The target is a GIY-YIG domain-containing protein, or possibly one domain of it: MNYTYILRCRDGSLYTGWTNNLEKRLACHNEGKGAKYTRARRPVELAYYETFQTKEEAMRREWEIKRMTRAGKILLIEKQWKSGKK

The starting binder is a nanobody: EVQLVESGGGLVQPGGSLRLSCAASGFTFSLYFMYWVRQAPGKGLEWVATITTDSSIKYYVDSVKGRFTISRDNAKKSLYLQMNSLRAEDTAVYYCARNGGYPPGGGPGPGDFYYRGQGTLVTVSS

Predicted starting complex, target first:
């Protein structure tokens, strides 16, 4: 299974990524081994994710989300948790 | 749906101990930081403790440091709070909590704590 995700960083900024192992990737980010951006802004929490059958789908969705404004990303996050999606 | 069910509260004397438990369901527990928050009578929610997804980092409000220990068991989808050396000011309803994904402000303690259970009452009285 492949994932596109958004992290909320300690300073309130949003980081978008993709992975095939969401649990491992979240741990890597908080260990300081994930990305330079998130290392400096730990702790980081999962705010949003979507699942895909292929890595190409997850990578395309990551690209789409990265092009959104902050307000657009916040809307995605709010829709997901207000709908009760895990 | 996200469900959180707290248990283990009760009446205890000052200096005593209690262990709170929280059973989680309806979401992938191991993906989320988990929190304990509390609400004293007539007060707002106070953040108490945070635990990261793999238990590698734990954070506490200053008033409970050294007395409370947060822990989790991802296989059992369970969160715990070991409370030692209890004081009257620890009297509150305790909630197991998860954020909705967009809490106000930064830091390990601030959060919207959108998902909470019904709570479990801890009364510390002689």
């Amino acid at each position: 299974m492949n994932y596109t995700y958004i992290l909320r960083c300690r300073d309130g900024s949003l980081y978008t990524g993709w992975t095939n192992n969401l649990e491992k990737r979240l741990a890597c980010h908080n260990e300081g081994k994930g990305a330079k951006y998130t290392r400096a802004r730990r702790p980081v929490e999962l705010a949003y994710y979507e699942t895909f059958q292929t890595k190409e789908e997850a990578m395309r969705r990551e690209w789409e989300i990265k092009r959104m404004t902050r307000a657009g990303k916040i809307l995605l996050i709010e829709k997901q948790w207000k709908s009760g999606k895990k | 749906e996200v469900q959180l069910v707290e248990s283990g509260g009760g009446l205890v004397q000052p200096g005593g101990s209690l262990r709170l438990s929280c059973a989680a369901s309806g979401f992938t527990f191991s993906l989320y930081f988990m929190y304990w928050v509390r609400q004293a009578p007539g007060k707002g929610l106070e953040w108490v403790a945070t635990i990261t997804t793999d238990s590698s980092i734990k954070y506490y409000v200053d008033s409970v440091k050294g007395r409370f220990t947060i822990s989790r068991d991802n296989a059992k989808k369970s969160l715990y709070l070991q409370m030692n050396s209890l004081r009257a000011e620890d009297t509150a309803v305790y909630y197991c909590a998860r954020n909705g994904g967009y809490p106000p402000g930064g830091g390990p303690g601030p959060g919207d704590f959108y998902y909470r259970g019904q709570g479990t009452l801890v009364t510390v009285s002689s």

Numbering runs sequentially along each chain, without an antibody scheme. None of these binders has been made or assayed, so every structure and outcome is a computed prediction.

The site spans target helices and a stretch of loop and strand from Pro43 to Leu46. The binder's first variable loop, CDR1, covers that stretch and the helix bearing target Leu22, Glu23 and Leu26. CDR3 reaches target Arg8, Glu45, Ile74 and Trp81. Every edit is made to the parent, the best binder so far.

What happens with asparagine in place of Leu31, histidine in place of both Tyr35 and Tyr102, and leucine in place of Pro103? The mutant ranks far worse and cannot be placed reliably on the target. In the parent, Leu31 nestles among target Leu22, Leu26 and Leu46, Tyr35 hydrogen-bonds to target Glu45, and Tyr102 and Pro103 rest on target Ile74 and Arg8. Polar asparagine probably suits the leucine cluster poorly, though any of these edits could contribute.

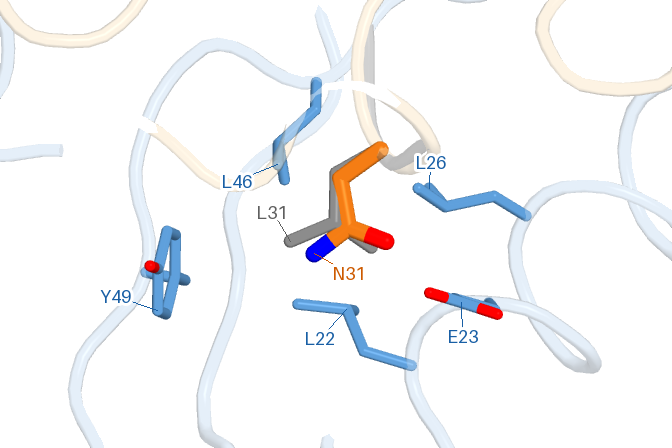
Asparagine (orange) in place of Leu31 (gray) is overlaid on the parent's pose by target Leu22, Leu26 and Leu46 (blue). Only one of the repeated predictions is pictured each time, with dashes for its possible hydrogen bonds; a bond that most other predictions lack is treated as absent in the text.

How does phenylalanine in place of Gly100 fare? It ranks far worse. This CDR3 glycine only grazes target Ile77 and Trp81. The mutant's pose is uncertain, but there may be no room for a ring, or the loop may need glycine's flexibility.

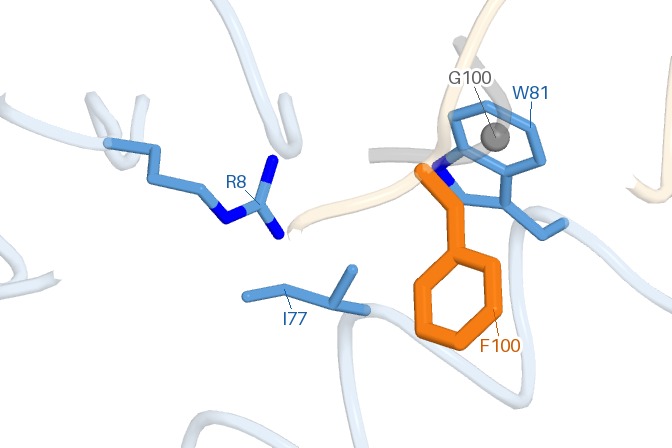
Phenylalanine in place of Gly100 appears with target Arg8, Ile77 and Trp81.

What about glutamate in place of Thr28, tyrosine in place of Leu31, phenylalanine in place of Pro103 and histidine in place of Tyr114? Together they rank worse, with no dependable pose. The parent's Thr28 has no lasting contact, while its Tyr114 lies against target Trp81. Histidine may weaken that aromatic pairing, and the larger rings may crowd the target's leucines and Arg8.

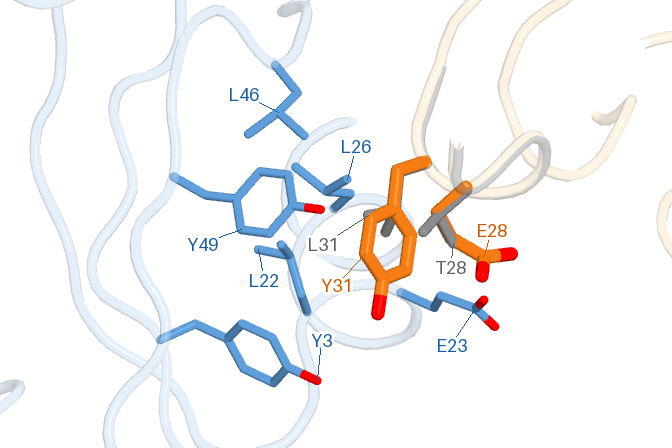
Tyrosine in place of Leu31 and glutamate in place of Thr28 are overlaid by target Leu22, Glu23 and Leu46.

What comes of glycine in place of Ser30, histidine in place of Gly100, leucine in place of Gly101 and isoleucine in place of Pro108? This mutant ranks worse, and its placement is unclear. It removes the hydroxyl that bonds to target Glu23 and adds bulk where the two glycines skim target Arg8, Ala47, Ile77 and Trp81. Either could hurt; binder Pro108 has no regular contact to lose.

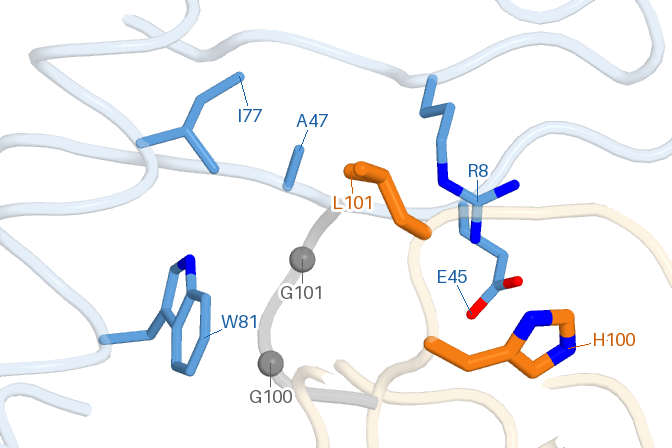
Histidine in place of Gly100 and leucine in place of Gly101 are overlaid by target Arg8, Ile77 and Trp81.

And tyrosine in place of Ser30, leucine in place of both Phe33 and Tyr35, and valine in place of Gly100? The combination ranks far worse. Binder Phe33 normally covers target Pro43, Val44 and Glu45, and leucine cannot reproduce the hydrogen bond from binder Tyr35 to that glutamate. A poorer fit here is plausible, but with several edits and no trustworthy pose, the cause stays open.

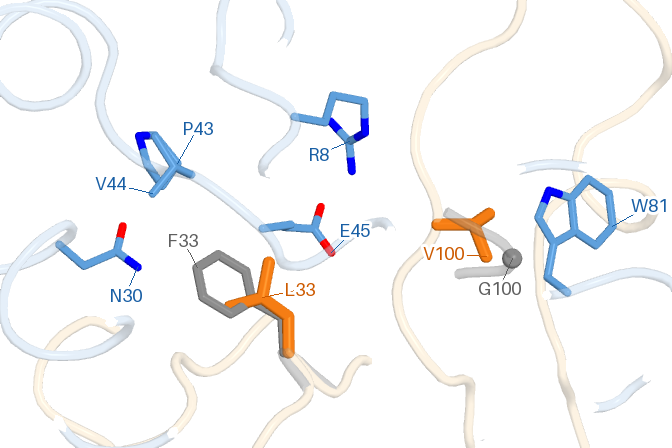
Leucine in place of Phe33 and valine in place of Gly100 are overlaid by target Arg8, Pro43 and Glu45.

What follows from aspartate in place of Gly26, proline in place of Phe33, glutamate in place of Asp54 and alanine in place of Gly106? The result ranks far worse and has no clear pose. Of these binder residues, only Phe33 makes substantial contact. Proline removes its aromatic surface and constrains the CDR1 backbone, making that edit a likely but unproven cause.

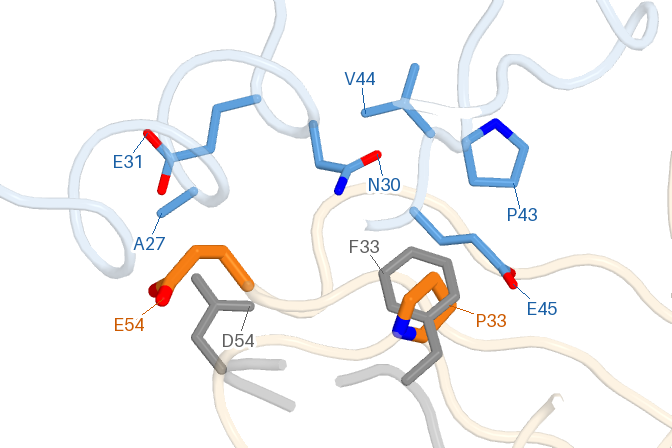
Proline in place of Phe33 and glutamate in place of Asp54 appear with target Glu31, Pro43 and Glu45.

How about proline in place of Ser30, aspartate in place of Leu31, tryptophan in place of Tyr102 and alanine in place of Gly106? This set also ranks far worse. Its contacts are uncertain, but proline lacks the hydroxyl for target Glu23, aspartate would bring charge among the target's leucines, and tryptophan needs more room by target Ile74.

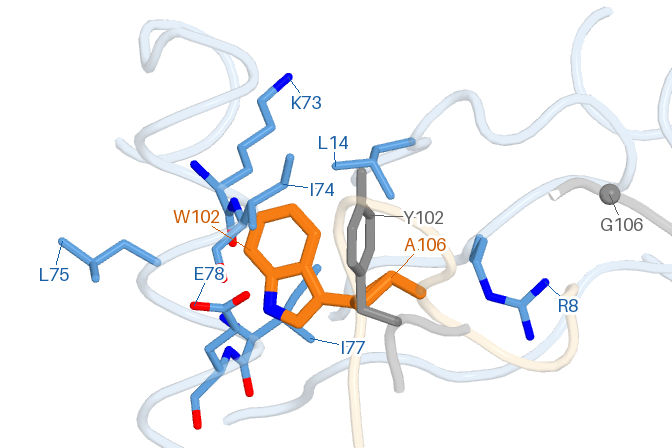
Tryptophan in place of Tyr102 and alanine in place of Gly106 are overlaid by target Arg8, Ile74 and Ile77.

What does leucine in place of Tyr59 do? It ranks far worse, leaving the pose unresolved. This CDR2 tyrosine merely brushes target Pro43. Aromatic rings often pair well with proline, but so light a contact hardly explains so large a drop.

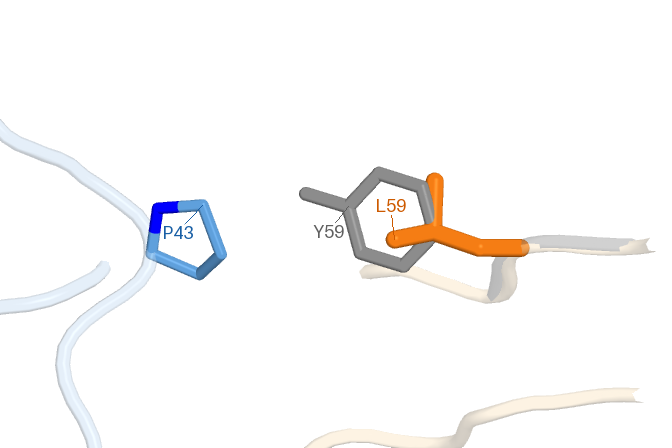
Leucine in place of Tyr59 is overlaid by target Pro43.

Where does glycine in place of Asn99 land? It ranks about level with the parent and is not kept. The hydrogen bond to target Glu45 gives way to faint contact with that residue and target Trp81, while binder Tyr59 settles against target Pro43. The bond seems dispensable, or the new packing offsets its loss.

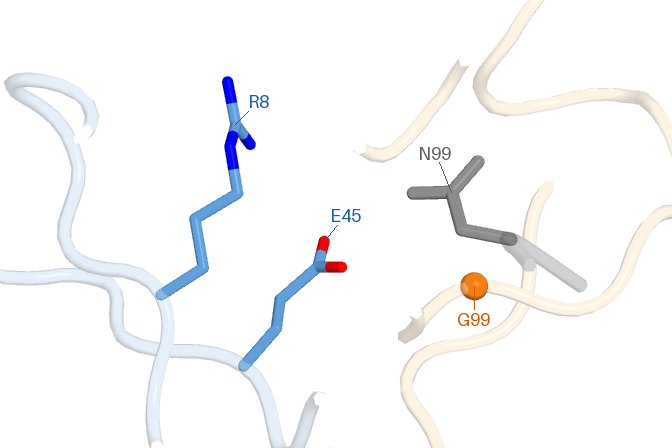
Glycine in place of Asn99 appears with target Arg8 and Glu45.

What about leucine in place of Tyr32? The mutant ranks far worse, without a reliable pose. The parent's CDR1 ring lies against target Leu46, and a branched side chain may be a poor substitute for its flat face, even though both are hydrophobic.

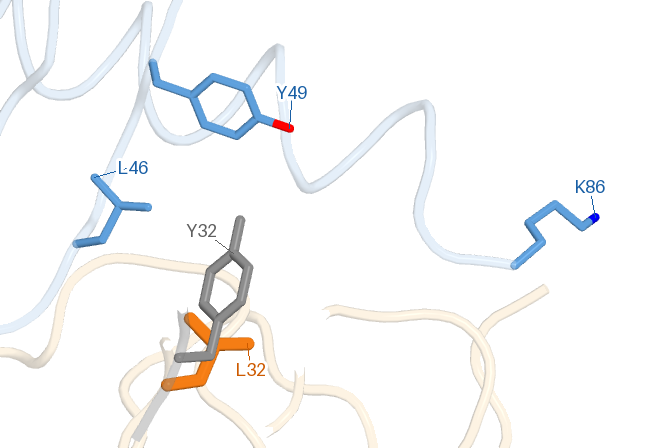
Leucine in place of Tyr32 appears with target Leu46, Tyr49 and Lys86.

How does asparagine in place of Thr28 rank? Far worse than the parent. This CDR1 threonine has no persistent target contact and the mutant's placement is uncertain, so contacts do not explain the result.

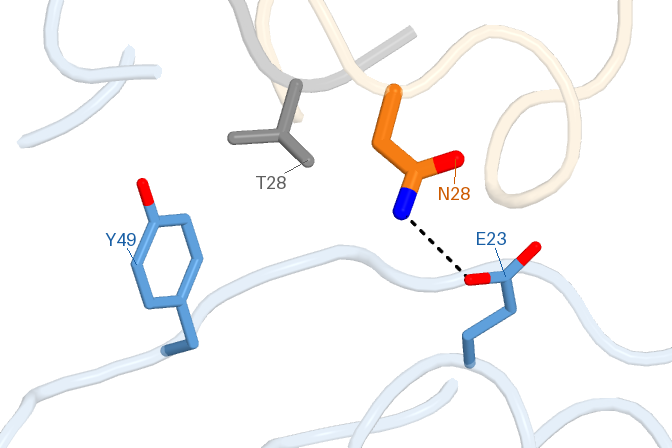
Asparagine in place of Thr28 appears with target Glu23 and Tyr49.

And valine in place of Tyr59? Like leucine, it ranks far worse and yields no clear pose. Both results suggest that the tyrosine does more than its slight touch on target Pro43 implies, perhaps supporting the binder's own loops.

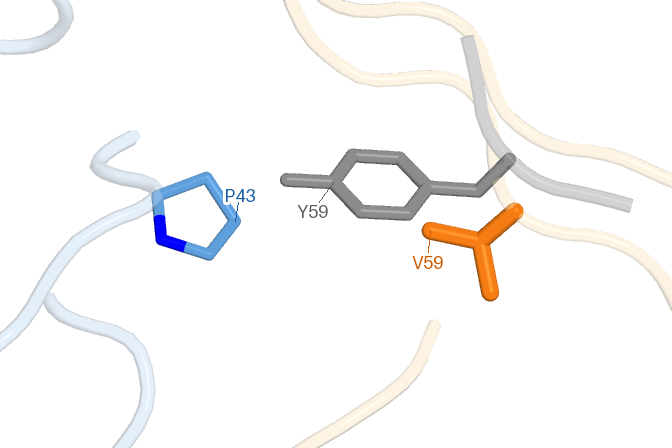
Valine in place of Tyr59 appears with target Pro43.

What happens with glutamate in place of Tyr102? It ranks far worse. The new contacts are unsettled, but a carboxylate is probably a poor replacement for a ring resting on the target's nonpolar Ile74.

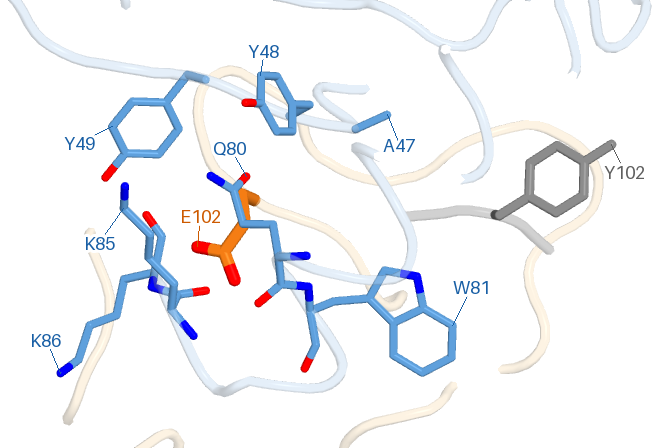
Glutamate in place of Tyr102 is overlaid by target Tyr49, Gln80 and Trp81.

What does glycine in place of Ser55 do? This mutant ranks better and becomes the parent. Neither residue at this CDR2 position holds a target contact, yet the binder shifts on the target. Added backbone freedom may help, though no direct contact accounts for the gain.

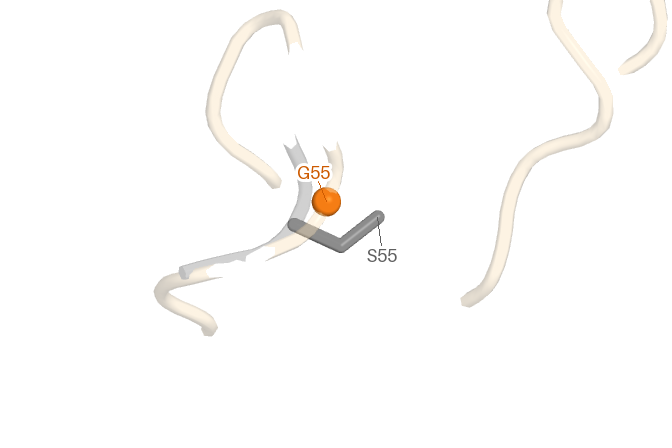
Glycine in place of Ser55 is shown with no target residue near enough to draw.

What comes of adding tyrosine in place of Ile57, glycine in place of both Asn99 and Pro110, and proline in place of Tyr102? The mutant ranks far better, and all four edits join Gly55 in the new parent. In the shifted pose, binder Tyr102 only grazes target Arg8, whereas Pro102 fits against target Ile77, Glu78 and Trp81. Its compact nonpolar ring plausibly suits that helix face.

Binder Tyr57 lightly touches target Asn30 and Glu31, Gly99 gives up the bond to target Glu45, and Gly110 makes no lasting contact. Elsewhere, binder Phe27 leaves target Lys86 as binder Thr28 forms a backbone-to-backbone hydrogen bond with it, and binder Phe33 and Tyr59 gain packing against target Val44 and Pro43. No single edit can take the credit.

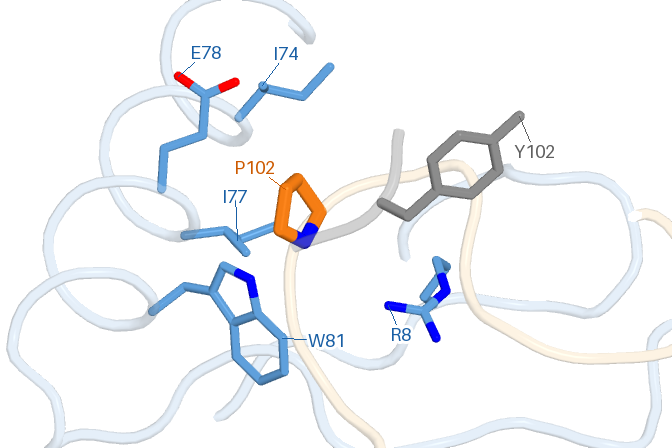
Proline in place of Tyr102 appears with target Ile77, Glu78 and Trp81.

How does glutamate in place of Pro102 fare? It ranks far worse, with no dependable pose. It removes the ring lying against target Ile77 and Trp81 and could put negative charge beside target Glu78, both likely penalties.

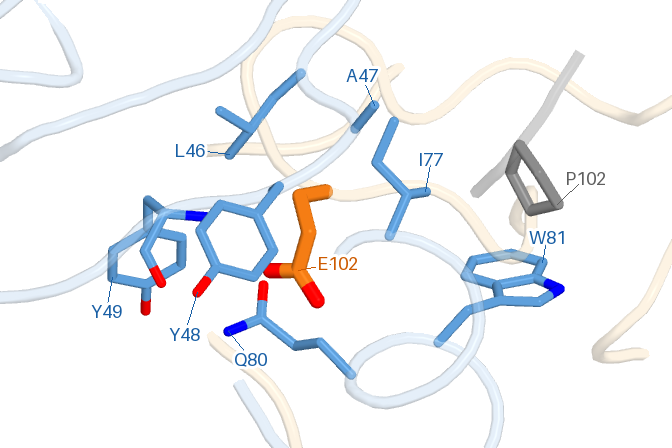
Glutamate in place of Pro102 is overlaid by target Ile77, Gln80 and Trp81.

The best design carries Gly55, Tyr57, Gly99, Pro102 and Gly110, and ranks far better than the start: EVQLVESGGGLVQPGGSLRLSCAASGFTFSLYFMYWVRQAPGKGLEWVATITTDGSYKYYVDSVKGRFTISRDNAKKSLYLQMNSLRAEDTAVYYCARGGGPPPGGGPGGGDFYYRGQGTLVTVSS

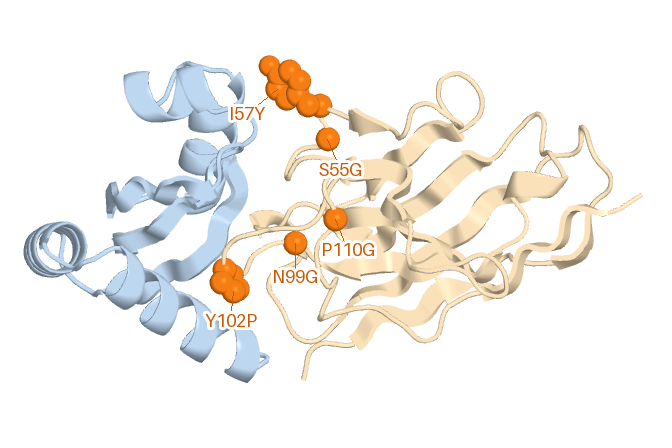
The final complex shows the target in pale blue and the binder in pale orange, with changed side chains as orange spheres.

For this target, the predictions favor a hydrophobic binder Leu31 in the target's leucine cluster, and aromatic rings at binder positions 32, 33 and 59 along target Pro43 to Leu46. The hydroxyls of binder Ser30 and Tyr35 pair with target Glu23 and Glu45. In CDR3, they favor glycines at 100 and 101, whose backbones hydrogen-bond to target Arg8, and compact Pro102 with Tyr114 and Tyr115 around target Trp81. Binder Thr28 and Gly55 are also preferred, for less clear reasons. They disfavor bulk at binder position 100, negative charge at 102, and aliphatic replacements for the tyrosines at 32 and 59.